Substitutions in a minibinder against Bacillus FliE

The starting design was a 90-residue minibinder whose three helices lay against FliE, a flagellar hook-basal body complex protein from Bacillus. Every structure, gain, loss and neutral result described here was computed rather than measured.

Target sequence: MISKIGNSPQMTFQGDKLKSSSEVQQQFSSFLKNALNEVNTSQIHSNDMTTKLVHNQGVELHDVLIAQQKASVAMQLTLEVRNKGVEAYQEIMRMHV

Starting design: SPEKVVKVVEDFLKDLREYFKILLDLLSDEELEEHIDAFKEFVDETEEEAEEQEAGVPESENIRFRRMLIRMMYEELDDLRELLEEKKKQ

The binder's first helix followed the target from Lys70 to Ile92, presenting mostly hydrophobic side chains and a few charged ones. Its second helix met the target's Phe28, Phe31, Ala35, Glu38 and Tyr89, and its third lay against target Ile92 and the tail beyond.

The first mutant combined His35 to Phe with Thr46 to Ile, both in the binder's second helix. The bottom line was that predicted binding was unaffected. Phe35 gave up histidine's contact with target Ala35 and hydrogen bond to Glu38, touching Phe31 instead, while Ile46 stayed against target Tyr89. The starting design remained the running best.

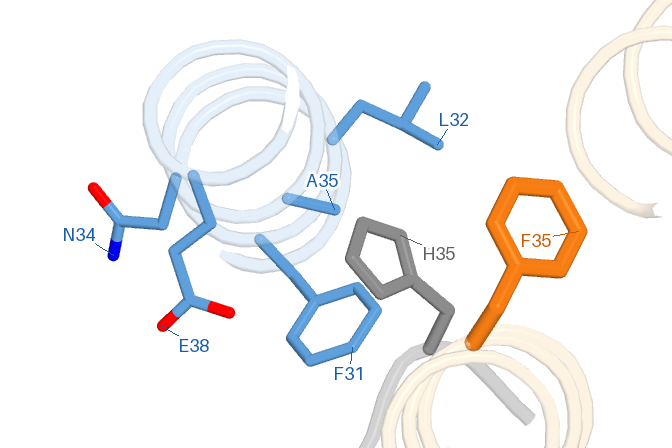
His35 to Phe near target Phe31, Ala35 and Glu38, with the old side chain gray, the new one orange and target residues blue. Dashes in these pictures mark polar contacts in a single prediction; the text follows the consensus of the predictions, so the two can differ.

When His35 to Phe was applied alone, predicted binding stayed flat. The ring again exchanged target Ala35 and Glu38 for Phe31, suggesting that an aromatic contact roughly paid for the lost hydrogen bond. The substitution was not kept.

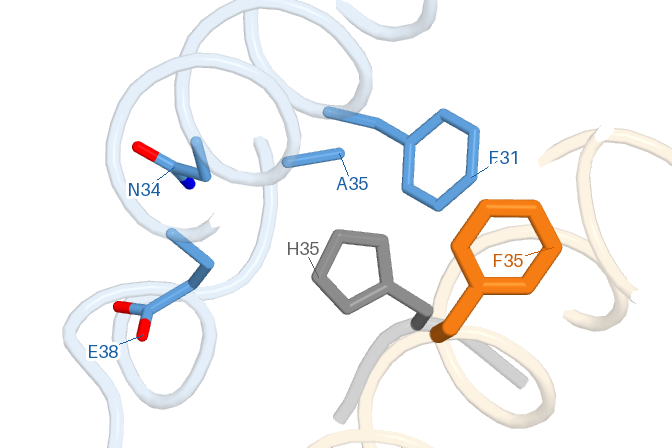
His35 to Phe beside target Phe31, Asn34, Ala35 and Glu38.

The predicted effect on affinity of His35 to Ser with Arg66 to Gly was strongly detrimental. His35 had touched target Ala35 and Glu38, and Arg66, in the third helix, had touched target Ile92. The mutant could not be placed reliably, so it offered no contacts to compare. Lost side-chain surface and a more flexible helix are plausible causes, but neither substitution could be singled out.

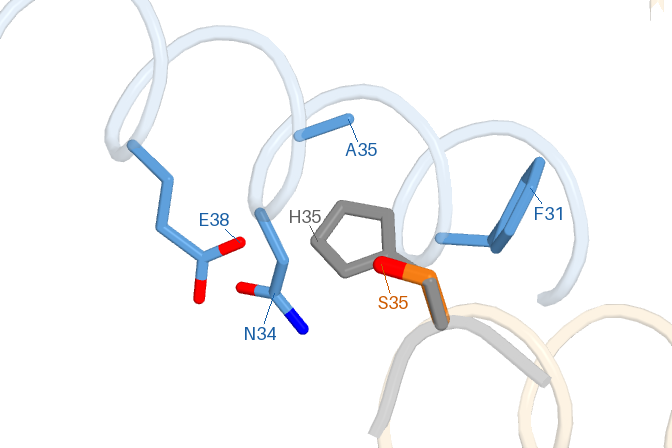
His35 to Ser, laid onto the earlier design's pose, with target Phe31, Ala35 and Glu38.

The bottom line on Phe12 to Ile, in the first helix, was poorer predicted binding. Phenylalanine had covered target Lys84, Gly85 and Ala88, whereas isoleucine left Gly85 for Glu87. The binder shifted, and its Val8 and Val9 lost contacts. Glycine leaves a shallow hollow on a helix, which a broad ring probably filled better than a short, branched side chain.

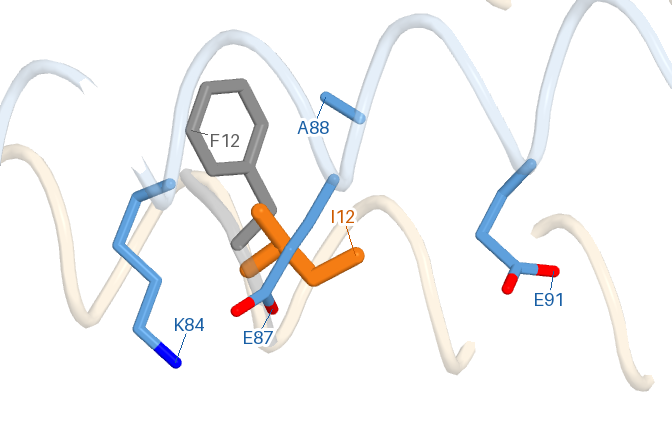
Phe12 to Ile, with the old binder laid onto the new pose, near target Lys84, Glu87 and Ala88.

With Glu52 to Asp applied to the second helix, computed binding stayed level. Neither side chain made steady contact with the target, so shortening it while keeping the charge presumably mattered little. The starting design was still the running best.

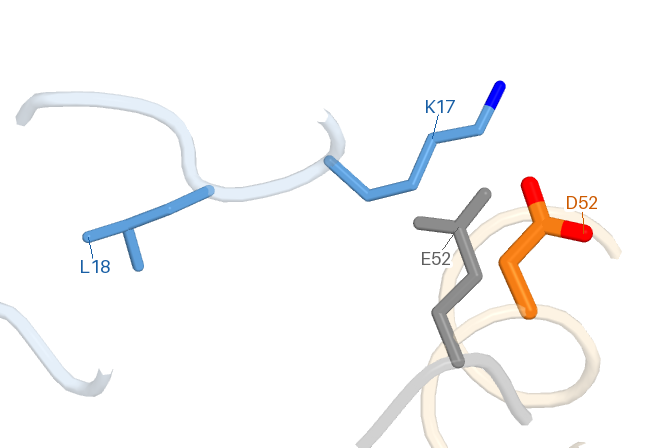
Glu52 to Asp with target Lys17 and Leu18.

For His35 to Arg, no effect on affinity was expected. Arginine left target Ala35 but formed a salt bridge with Glu38 and a hydrogen bond to the backbone of Asn34. Such polar links may only have repaid the cost of ordering a long side chain and stripping away its water. It was not adopted.

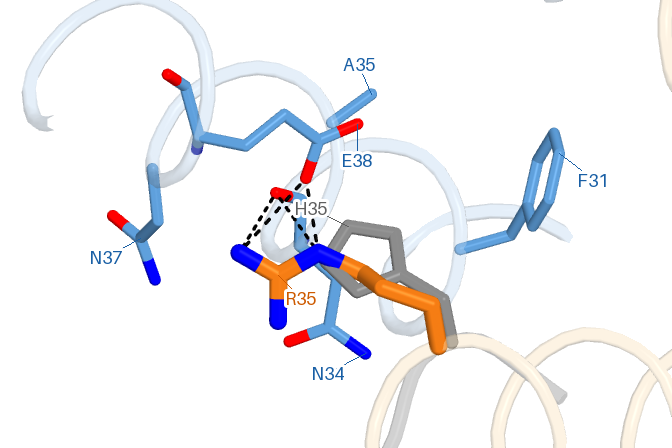
His35 to Arg beside target Asn34, Ala35 and Glu38.

For Ala38 to Gly, in the second helix, the bottom line was improved predicted binding. Alanine had rested against target Phe31, which glycine only grazed. Elsewhere, binder Leu26 gained target Ala71, while binder Tyr19 lost target Ala35 and Ala74. Glycine usually destabilizes a helix, and these contacts do not clearly explain the gain, though removing the methyl group may have let the helices settle differently. This mutant became the running best.

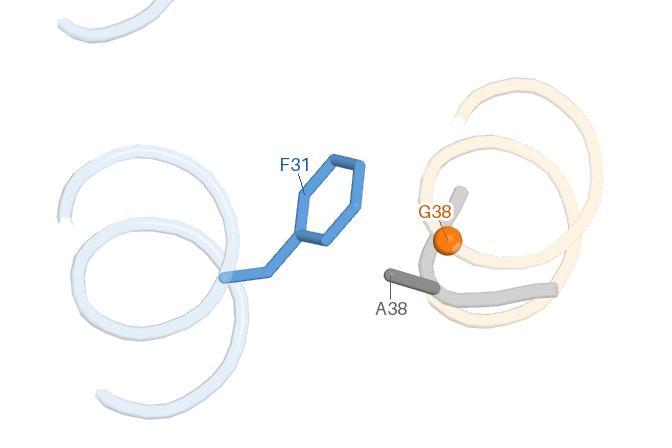
Ala38 to Gly next to target Phe31.

When Phe65 to Tyr was added in the third helix, predicted binding held steady. Both rings lay against target Met95, and the extra hydroxyl made no evident hydrogen bond to the target. Phe65 was retained.

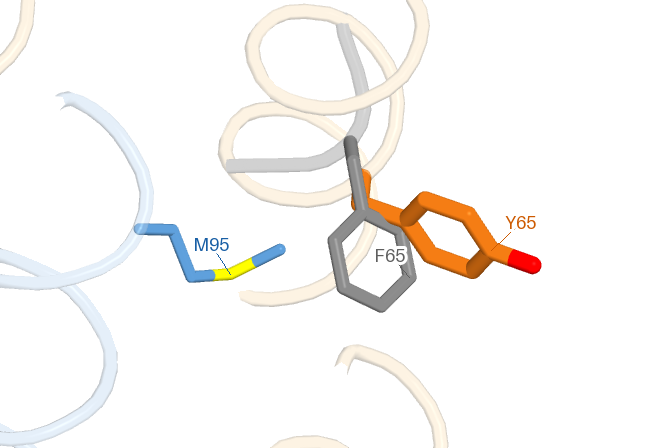
Phe65 to Tyr next to target Met95.

His35 to Phe was then tried on the binder carrying Gly38, and its predicted effect on affinity was beneficial. Here histidine touched target Phe31 and Ala35 and had no hydrogen bond to Glu38 left to lose. Phenylalanine kept both contacts and also reached target Leu32. The space opened one helical turn away by Gly38 may have let the ring settle into this hydrophobic patch. A neutral substitution can therefore deserve another test once its neighbors change. The running best now carried Gly38 and Phe35.

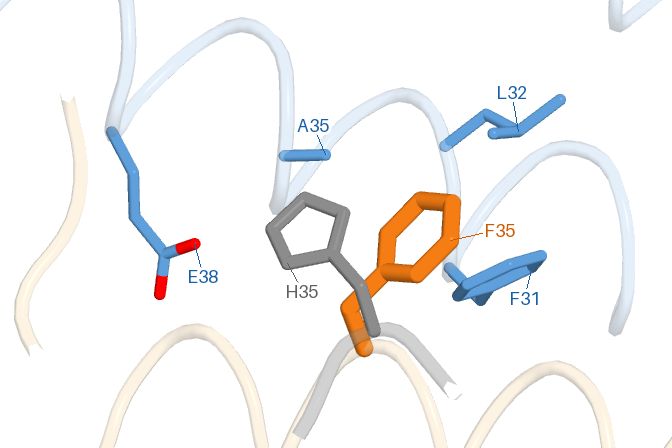
His35 to Phe among target Phe31, Leu32, Ala35 and Glu38.

The bottom line on Val5 to Thr, early in the first helix, was weaker predicted binding. Both residues touched target Glu91, so the local contacts did not explain the drop. Threonine has valine's shape but is more polar, which may have been a cost, as may the loss of a distant salt bridge between binder Glu41 and target Lys19.

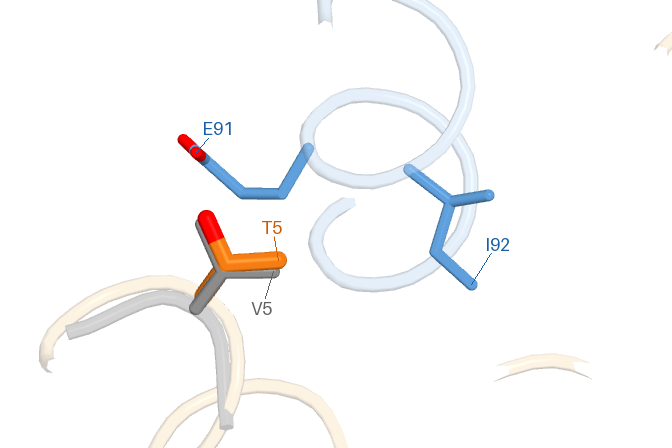
Val5 to Thr near target Glu91 and Ile92.

When Glu54 to Gln and Arg66 to Tyr were applied together, predicted binding fell sharply. Gln54, in the second helix, lost glutamate's contact with target Val97. Tyr66 left target Ile92 and Met95 for Leu18, Tyr89 and Met93. The binder shifted, separating its Val9 from target Ile92 and its Phe12 from target Ala88. That rearrangement probably did the damage, though either substitution could have caused it.

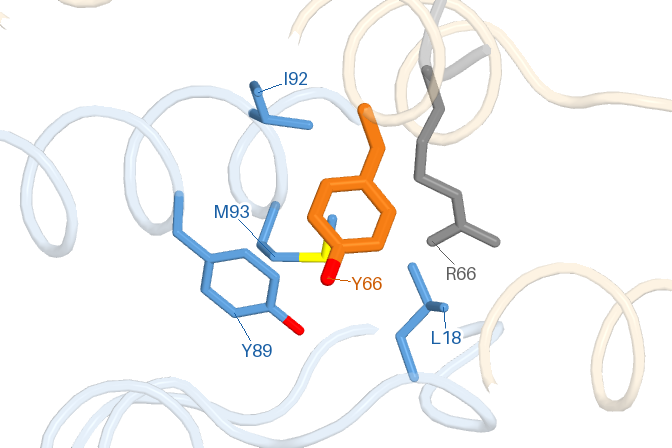
Arg66 to Tyr, with the old binder laid onto the new pose, near target Leu18, Tyr89, Ile92 and Met93.

The computed effect on affinity of Glu31 to Val with Leu69 to Phe was severely detrimental. Val31, in the second helix, removed a negative charge close to target Glu38 and added contact with Ala35. Phe69, in the third, kept leucine's partners, target Ile92 and Met95. Yet the binder moved, and its Tyr19 lost a hydrogen bond to target Thr78. The pair seems to have disturbed the overall fit despite reasonable local contacts.

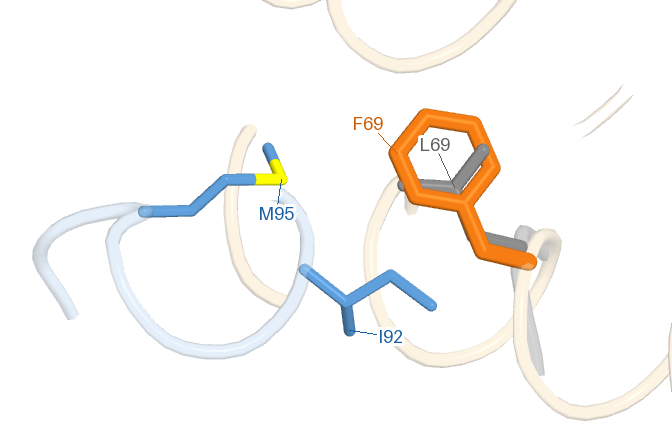
Leu69 to Phe, with the old binder laid onto the new pose, beside target Ile92 and Met95.

The bottom line on Ile63 to Val, in the third helix, was unchanged predicted binding. Valine still reached target Val97, so isoleucine's extra carbon appeared dispensable. The running best stayed as it was.

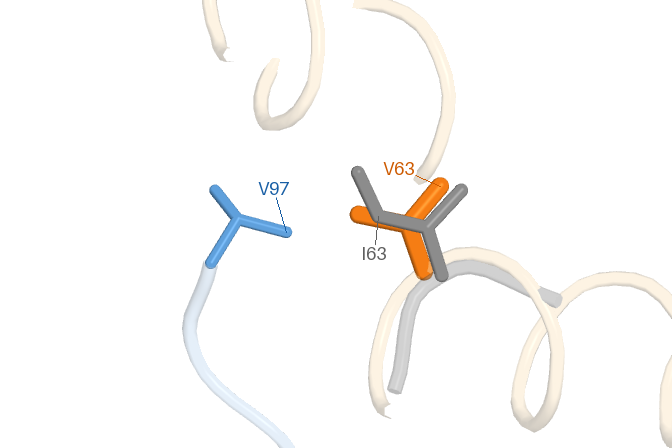
Ile63 to Val next to target Val97.

With Phe42 to Met applied to the second helix, predicted binding went down steeply. The ring had spanned target Val24, Phe28 and Tyr89, bridging parts of FliE far apart in sequence. Methionine kept only Phe28, and binder Glu41 and Glu45 lost their salt bridges to target Lys19. A flexible hydrophobic chain apparently could not replace a rigid ring in this aromatic cluster.

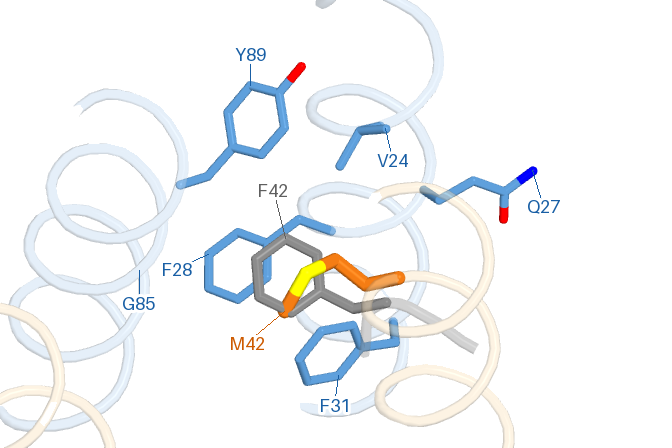
Phe42 to Met among target Val24, Phe28 and Tyr89.

The expected effect on affinity of Ile22 to Pro was strongly detrimental. Isoleucine had touched target Lys70, Val73 and Ala74, whereas proline made no lasting contact. Proline lacks the backbone hydrogen that a helix needs and probably distorted the first helix, which would explain why binder Asp25 also lost its salt bridge to target Lys70.

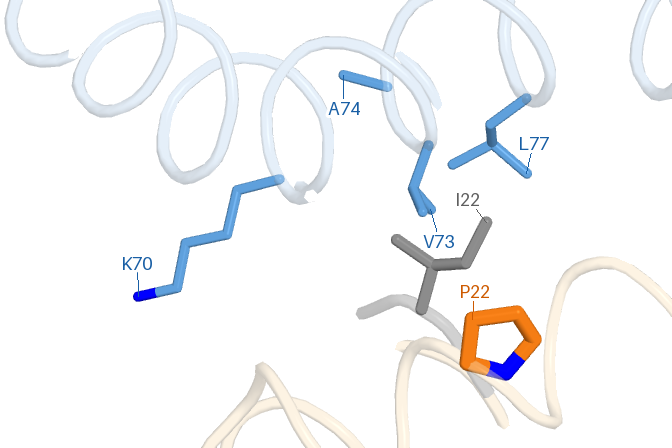
Ile22 to Pro near target Lys70, Val73 and Ala74.

For Glu49 to Lys, in the second helix, the bottom line was little change in predicted binding. Lysine kept the contact with target Met93 and traded a hydrogen bond to Tyr89 for one to the backbone of Lys19. The exchange seemed about even despite the reversed charge, and Glu49 stayed.

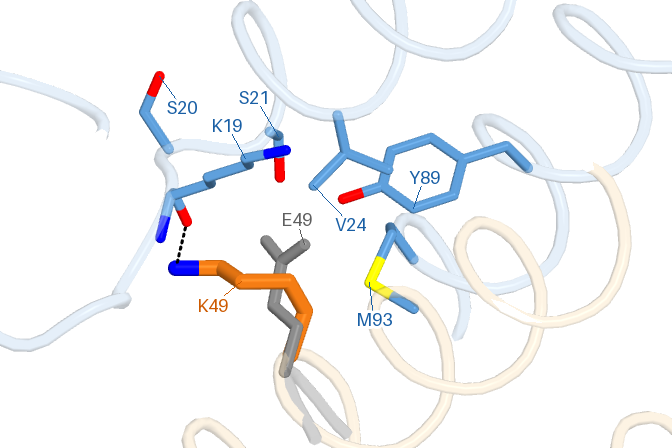
Glu49 to Lys near target Lys19, Tyr89 and Met93.

When Val8 to Met was applied to the first helix, modelled binding stayed flat. Methionine still touched target Glu87 but reached Glu91 in place of Ala88, apparently moving the contact without improving it. Val8 was retained.

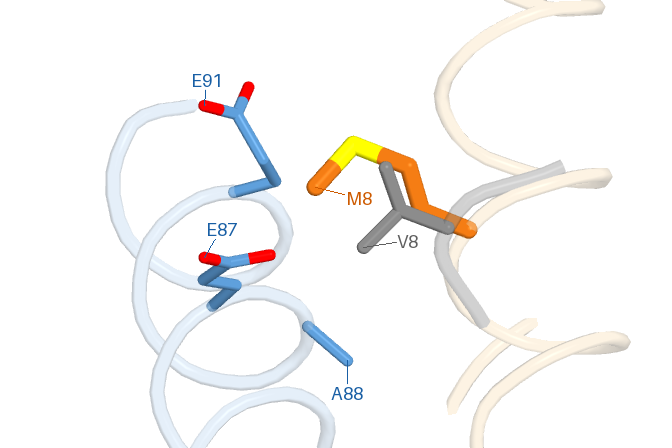
Val8 to Met beside target Glu87, Ala88 and Glu91.

For the neighboring Val9 to Met, no effect on affinity was predicted. Methionine kept target Ile92 and added Ala88, but binder Leu69 lost target Met95 and binder Met73 lost target Ile92. Gains and losses may have cancelled, and the substitution was left out.

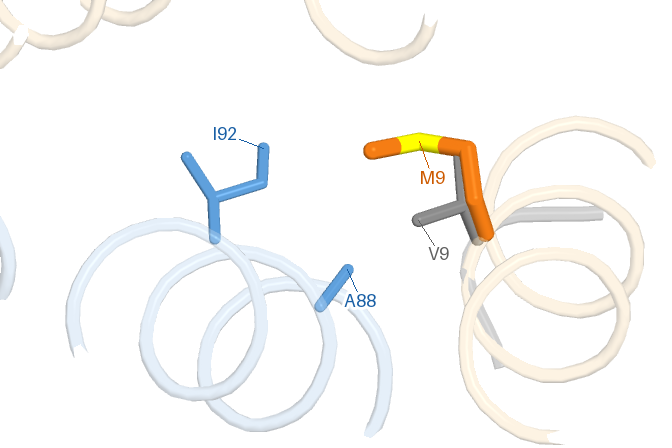
Val9 to Met beside target Ala88 and Ile92.

The bottom line on Tyr19 to Leu with Glu45 to Asp was improved predicted binding. In the first helix, Leu19 gave up the hydrogen bond to target Thr78 but kept contact with Ala74, Leu77, Thr78 and Val81, a largely nonpolar surface suited to leucine. Binder Phe12 and Leu16 now reached target Val81 too, suggesting a closer fit. In the second helix, Asp45 preserved glutamate's contact with target Val24 and salt bridge to Lys19. Neither substitution was tested alone, so the credit belonged to the pair, and both were kept.

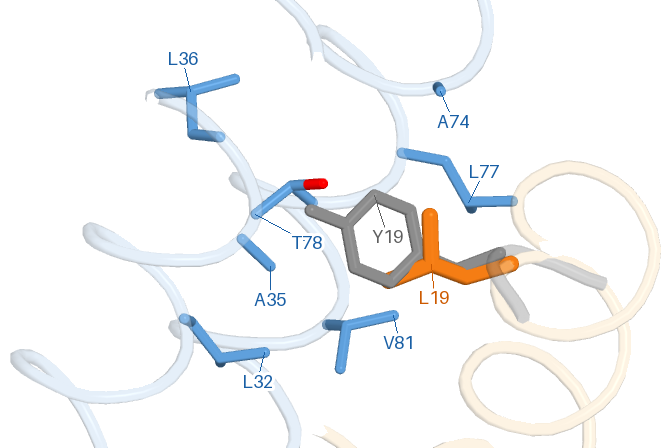
Tyr19 to Leu among target Ala74, Leu77, Thr78 and Val81.

The best design overall carried Tyr19 to Leu, His35 to Phe, Ala38 to Gly and Glu45 to Asp, and was predicted to bind far better than the starting design.

Final design: SPEKVVKVVEDFLKDLRELFKILLDLLSDEELEEFIDGFKEFVDDTEEEAEEQEAGVPESENIRFRRMLIRMMYEELDDLRELLEEKKKQ

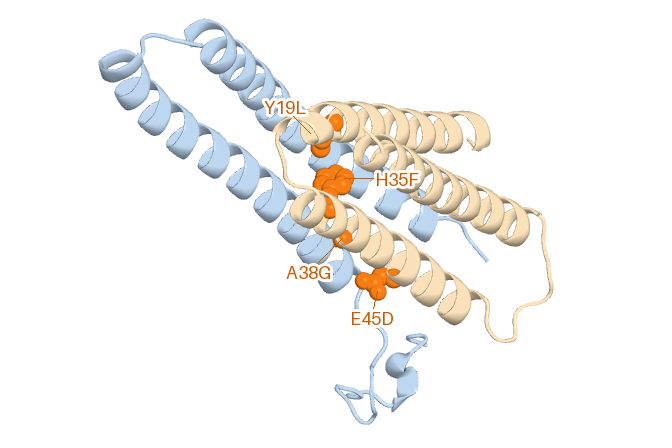
The final complex, with the target pale blue, the binder pale orange and side chains that differ from the start as orange spheres.

Against FliE, the predictions favor a closely fitted hydrophobic face. On the binder's first helix, that means an aromatic ring at position 12 over target Gly85 and Ala88, leucine at 19 against target Leu77 and Val81 (tested only alongside Asp45), and a helix-compatible residue such as isoleucine at 22. On the second, they favor phenylalanine at 42 against target Phe28 and Tyr89, and glycine at 38 together with phenylalanine at 35 facing target Phe31, Leu32 and Ala35. Around this core, the best design paired binder Asp15 with target Lys84, Asp25 with target Lys70, and Glu41 and Asp45 with target Lys19, while its Arg66 and Leu69 covered target Ile92 and Met95.

The predictions argue against proline at binder position 22, threonine at 5, and giving up the rings at 12 or 42. They also suggest caution at 31, 54, 66 and 69, which were changed only in pairs that fared badly. Every mutant that shifted the binder's pose was predicted to bind less well, and one new salt bridge or nonpolar contact did not guarantee a gain.